User: A phenylalanine flanked by prolines marks a loop on archaeal ribosomal protein eL30, the target for this 73-residue minibinder.

Target sequence: MAKKKTAESESLTLSKAIRMAVDSGKVEFGSRAAVKRSLLGKSKLIVLSSNCPSLTKNSIEKFCKLSSVPILDFDGSSLELGSVCGKPFPVSALCINEAGNSTILSFAKKTQ

Starting binder: MFKTIEEVLEALLERVKELFKHNLDSEAYGQWVDYLYEIYEDEDYYSGFKTLDELYEHLKKEIDESAEYYYYN

Computed backbone of the complex, before any changes:
Amino acid sequence: MAKKKTAESESLTLSKAIRMAVDSGKVEFGSRAAVKRSLLGKSKLIVLSSNCPSLTKNSIEKFCKLSSVPILDFDGSSLELGSVCGKPFPVSALCINEAGNSTILSFAKKTQ
Amino acid sequence: MFKTIEEVLEALLERVKELFKHNLDSEAYGQWVDYLYEIYEDEDYYSGFKTLDELYEHLKKEIDESAEYYYYN
Repeated sequence: MAKKKTAESESLTLSKAIRMAVDSGKVEFGSRAAVKRSLLGKSKLIVLSSNCPSLTKNSIEKFCKLSSVPILDFDGSSLELGSVCGKPFPVSALCINEAGNSTILSFAKKTQ
Repeated sequence: MFKTIEEVLEALLERVKELFKHNLDSEAYGQWVDYLYEIYEDEDYYSGFKTLDELYEHLKKEIDESAEYYYYN
């Protein structure tokens, strides 16, 4: 039965992978950190919320393209991404600097 | 009644300070401040609201709910 691989199952799996990276790896929160990391190329993955302001998103995309840092689009608002991270603040951009025990980096390679 | 986006920003920053800086949660305070300035700079975000009062009430609700759920349940 392939019911576990529905869109809901994939969304929960991504959310779990994000939280595992927060709990077991090294991450930084916020657009300022993400712009810096993308410019320097010192991050393994940048995760963007669906409502990341366009000025911030454009800068991060430009720098990540130049620095070869992958980007993963989170299908949820900045508040939802913050909640997934267990934080009382919105997260428009999340830097995964070390994945720890998380499979989060495999999502970037598979998003095509 | 707000007349400028700057008045909205100032009111929201004061609310964030009240809820997070007063409670010594400097990470949450800083992240909310950065987010509000990010919105202030992005006309696409706030042009989706009919009035500055609607924008304020929306963001204030998000701030209050985030603090209440996390710290005051």

How does the binder sit?

Model: Its second helix lies against that loop, target P88, F89 and P90, with its first and fourth helices also reaching P88. All structures here, and all calls on whether binding rises, falls or holds, are computed rather than measured.

User: In which direction does E to Y at position 38 push binding?

Model: Sharply downward, by prediction. Binder E38, on the second helix, hydrogen-bonds to target S31, T56 and S92 and rests against P53. The variant has no reliable pose, perhaps because a bulky ring cannot replace a carboxylate among those hydroxyls.

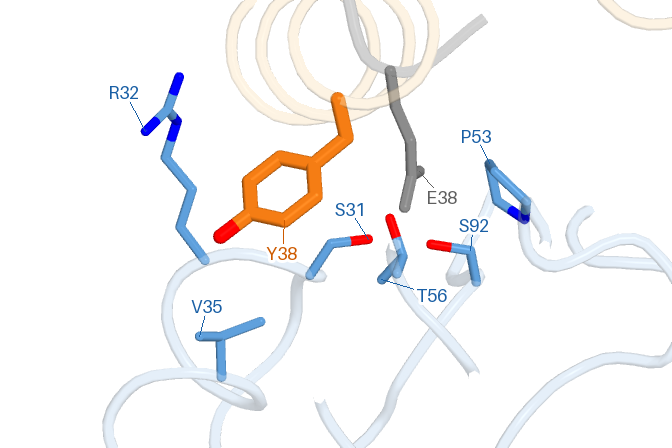
E to Y at position 38 near target S31, T56 and S92, with the old side chain gray, the new one orange and target residues blue. Dashes in these pictures mark polar contacts in a single prediction; the description keeps to bonds found in a majority of the models.

User: Gain, loss or no change from E to T at position 62 with Y to F at position 70?

Model: A predicted loss. On the fourth helix, binder E62 touches target L79 and Y70 touches target P88. One swap shortens a side chain and the other removes a hydroxyl, but the resulting placement is uncertain and neither can be singled out.

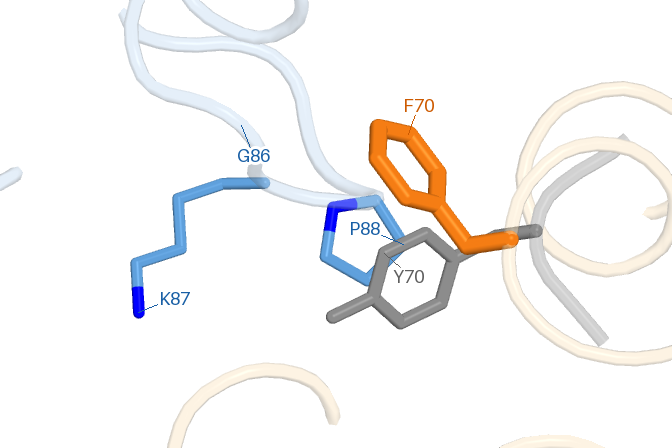
Y to F at position 70 beside target G86, K87 and P88.

User: What's the binding verdict on E to R at position 27?

Model: Unfavorable: weaker binding is predicted. Binder E27, on the second helix, forms a salt bridge with target K87 and leans on F89. Arginine plausibly turns that attraction into repulsion, and no dependable pose emerges.

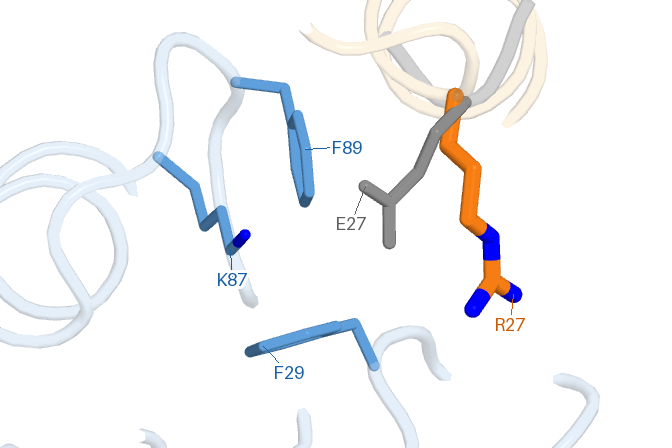
E to R at position 27 near target F29, K87 and F89.

User: Would the variant with A to V at position 28 plus Y to D at position 35 be expected to bind less well than the running best?

Model: Yes, much weaker binding is predicted, with no clear docking. Binder A28 grazes target P88 and F89, while Y35 lies against target S78 and P90. Valine may crowd the loop, or aspartate may put a charge where a ring fits better.

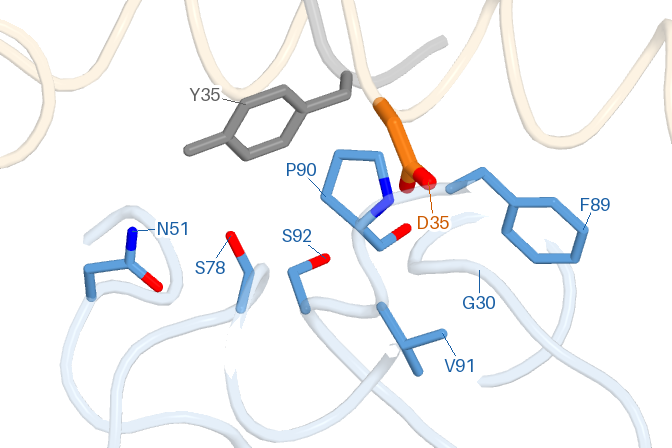
Y to D at position 35 near target S78, F89 and P90.

User: Can E to Q at position 27, D to G at position 44 and Y to R at position 69 be regarded as beneficial?

Model: Yes, they are predicted to help, and this becomes the running best. Binder R69, on the fourth helix, touches and hydrogen-bonds to target S83, where tyrosine had no lasting contact. Q27 gives up the salt bridge and only brushes target F29 and F89, while G44, on the third helix, loses a hydrogen bond to target S54.

Elsewhere, binder N23, A28 and Y35 gain contact with target P88, F89 and L79 respectively, and binder D42 leaves target P53. R69 is a plausible contributor, but this round cannot divide the credit.

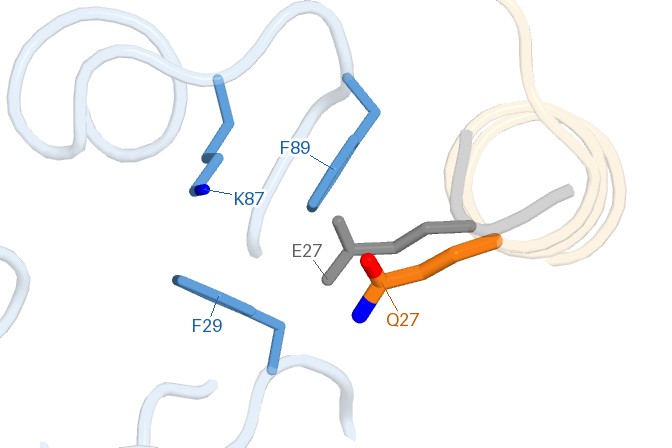
E to Q at position 27 near target F29, K87 and F89.

User: Thinking about E to A at position 41 and Y to N at position 72. Worth it?

Model: Probably, yes. A gain is predicted, and both join the running best. These positions, on the second and fourth helices, have no sustained target contact before or after, so the contacts leave the gain unexplained.

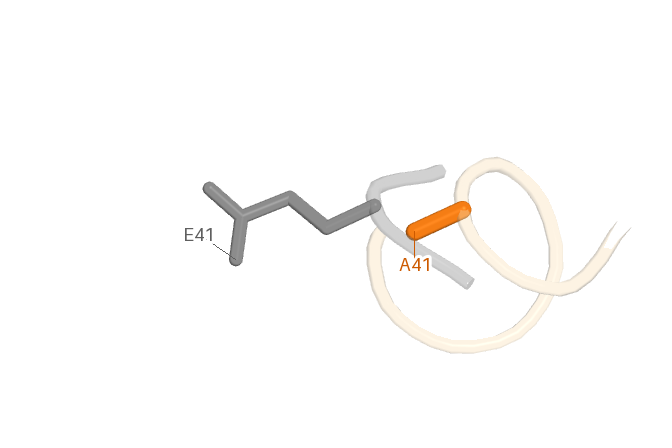
E to A at position 41, with no target residue close enough to draw.

User: Which way do F to L at position 20, D to P at position 34 and Y to W at position 70 push binding?

Model: Steeply downward in the prediction, with no trustworthy pose. Binder F20 meets target P88, D34 pairs with target R32, and Y70 now covers target G86, K87 and P88. Proline removes the salt bridge and could bend the second helix, though resizing either ring may also matter.

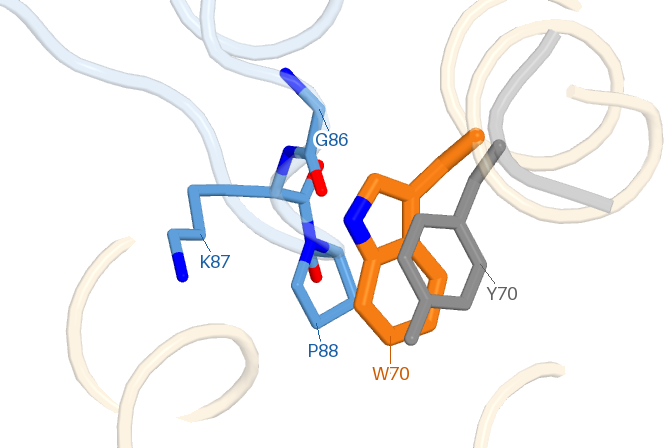
Y to W at position 70 by target G86, K87 and P88, with the variant laid onto the earlier pose.

User: Gain, loss or no change from Q to Y at position 27?

Model: A large predicted loss. Tyrosine presses against target F29 and F89, which glutamine only skims, and binder E62 gains contact with target L79. However, binder N23 leaves target P88 and R69 loses its hydrogen bond to target S83. The ring may shift the binder, trading contacts elsewhere for local packing.

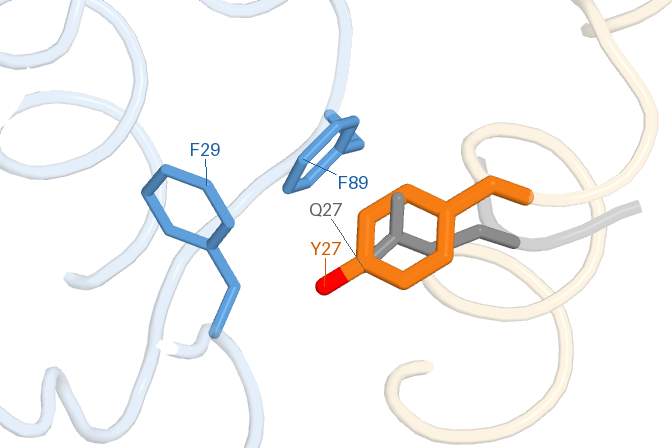
Q to Y at position 27 beside target F29 and F89.

User: What's the verdict on R to I at position 69?

Model: Strongly unfavorable: much weaker binding is predicted. Isoleucine hardly reaches target S83 and cannot hydrogen-bond to it. Binder N23 also parts from target P88, and W32 from target L79. This single swap suggests that arginine's reach and polar tip help seat the binder.

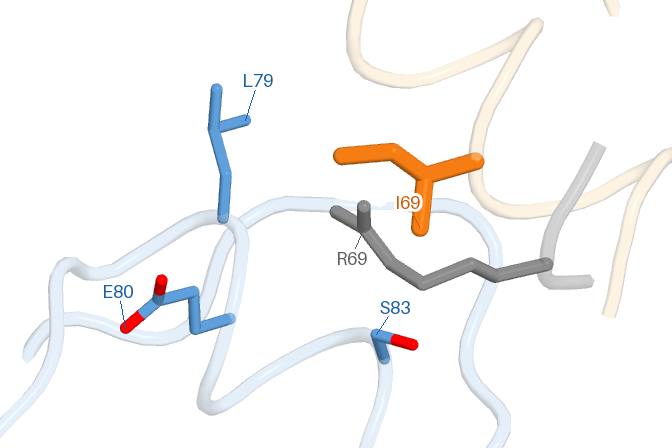
R to I at position 69 near target L79, E80 and S83.

User: Would N to H at position 23, Q to F at position 31 and Y to F at position 70 be expected to trail the running best?

Model: Yes, far weaker binding is predicted, and the placement is unresolved. Binder N23, in a loop, touches target P88, Q31 touches target F89, and Y70 spans target G86 to P88. Added bulk beside that loop could be responsible, as could the missing hydroxyl.

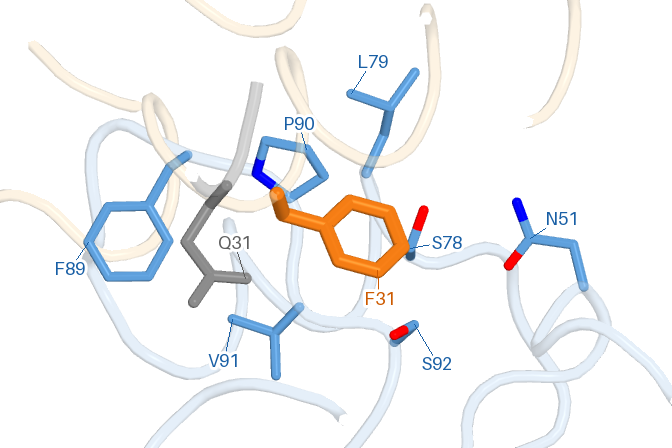
Q to F at position 31 near target L79, F89 and P90, with the variant laid onto the earlier pose.

User: Can S to R at position 66 be regarded as beneficial?

Model: No, it is predicted to be very detrimental. Binder S66, on the fourth helix, sits against target L79, whereas arginine reaches P88. Binder N23, R69 and Y70 lose packing against target P88, S83 and K87 respectively, suggesting that the long side chain displaces its neighbors.

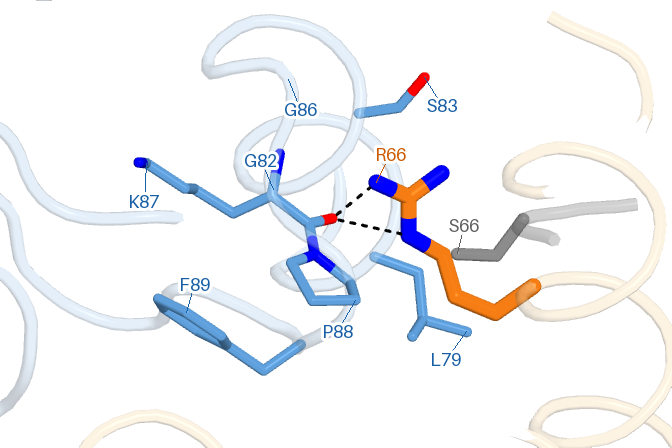
S to R at position 66 among target L79, S83 and P88.

User: Thinking about A to Y at position 28 and Y to M at position 35. Worth it?

Model: Probably not; binding is predicted to fall sharply, without a settled pose. Binder A28 nestles against target F89, likely leaving little room for a ring. Methionine also removes the flat surface that Y35 offers target L79 and P90. Either could be the cause.

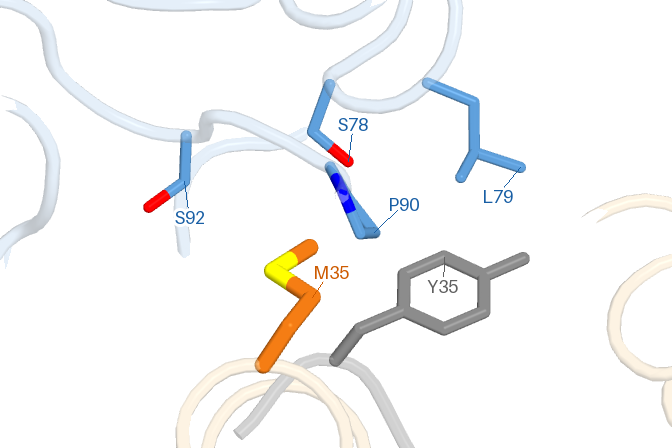
Y to M at position 35 near target S78, L79 and P90.

User: In which direction do Q to S at position 31, E to V at position 62 and Y to T at position 70 push binding?

Model: Far downward, as modelled, with no convincing placement. Binder Q31 meets target F89, E62 skims target L79, and Y70 covers target G86 to P88. Every replacement is smaller, so together they may leave gaps.

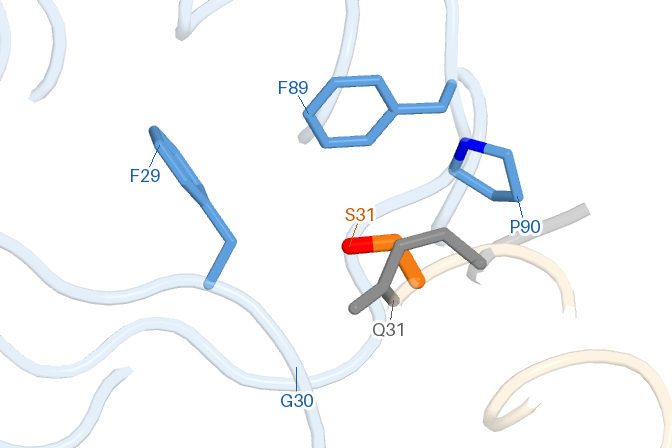
Q to S at position 31 near target F29, G30 and F89.

User: Gain, loss or no change from Y to P at position 35, S to R at position 66 and R to E at position 69?

Model: A heavy predicted loss, with no reliable docking. The swaps alter binder contacts with target L79, P90 and S83. Arginine at 66 is already unfavorable alone; proline may distort the second helix, and glutamate may be repelled by target E80.

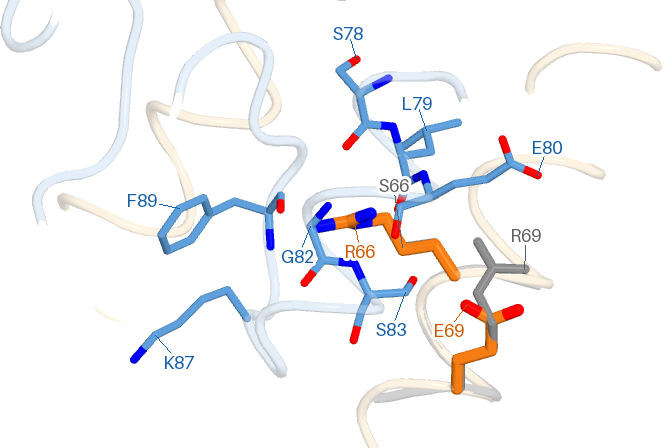
S to R at position 66 and R to E at position 69 near target L79, E80 and S83, with the variant laid onto the earlier pose.

User: What's the binding verdict on N to D at position 73?

Model: Favorable: stronger binding is predicted, making this the running best. At the binder's C-terminus, asparagine only grazes target R19 and S83. Aspartate forms a salt bridge with R19, probably helping by adding complementary charge at nearly the same size.

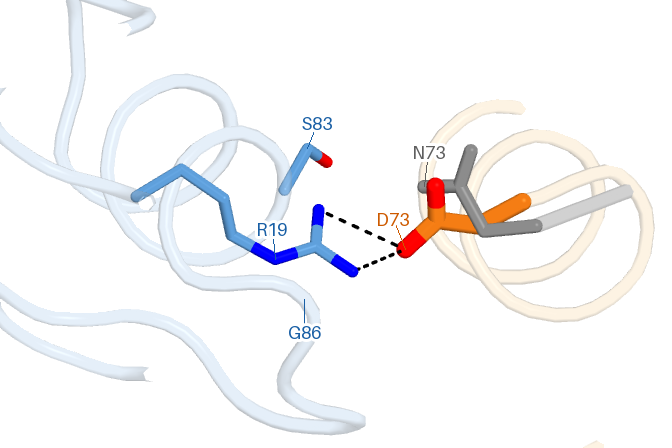
N to D at position 73 near target R19, S83 and G86.

User: Is Y to F at position 35 with Y to N at position 70 expected to fall short of the running best?

Model: Yes, much weaker binding is predicted, and the pose is uncertain. Binder position 35 keeps a ring for target L79 and P90 but loses its hydroxyl, while position 70 loses the ring covering target G86 to P88. Their separate effects are unknown.

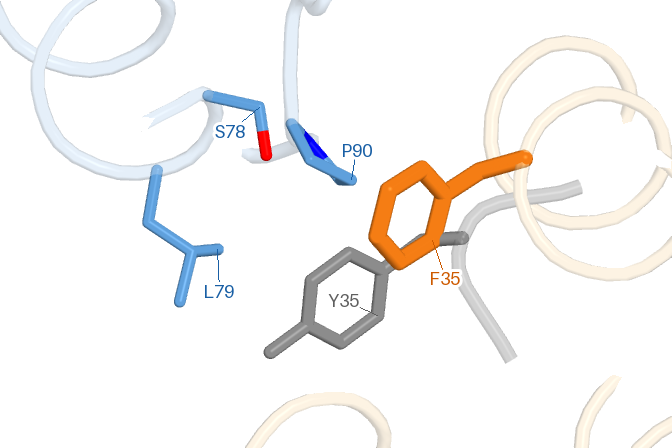
Y to F at position 35 beside target S78, L79 and P90.

User: Which design is best overall?

Model: The one carrying Q27, A41, G44, R69, N72 and D73. It is predicted to bind far better than the start, with a confidently modelled interface.

Final binder: MFKTIEEVLEALLERVKELFKHNLDSQAYGQWVDYLYEIYADEGYYSGFKTLDELYEHLKKEIDESAERYYND

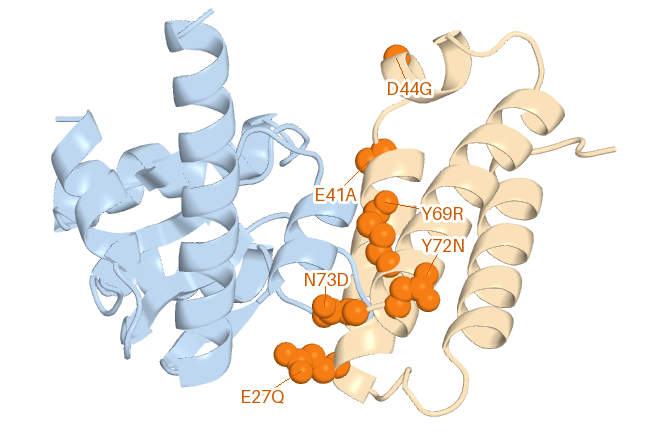
The whole final complex, target pale blue and binder pale orange, with side chains that differ from the start as orange spheres.

User: So what does this target want from a binder?

Model: The predictions favor aromatic cover around target L79 and the G86 to P90 loop, supplied by binder F20, W32, Y35 and Y70, with a small A28 against target F89. Binder W32 and Q31 also hydrogen-bond to the target backbone at P88 and F29 respectively. W32 is never swapped and the others change only in combination, so their individual requirements are less certain.

Around that core, the predictions favor acidic binder residues at 34 and 73 for target R32 and R19, and arginine at 69 for target S83. They also prefer glutamate over tyrosine at 38, although the final model retains only its contact with target P53. They disfavor arginine or tyrosine at 27, arginine at 66, isoleucine at 69 and, more tentatively, bulk at 28, proline in the second helix, or replacing the tyrosines at 35 and 70.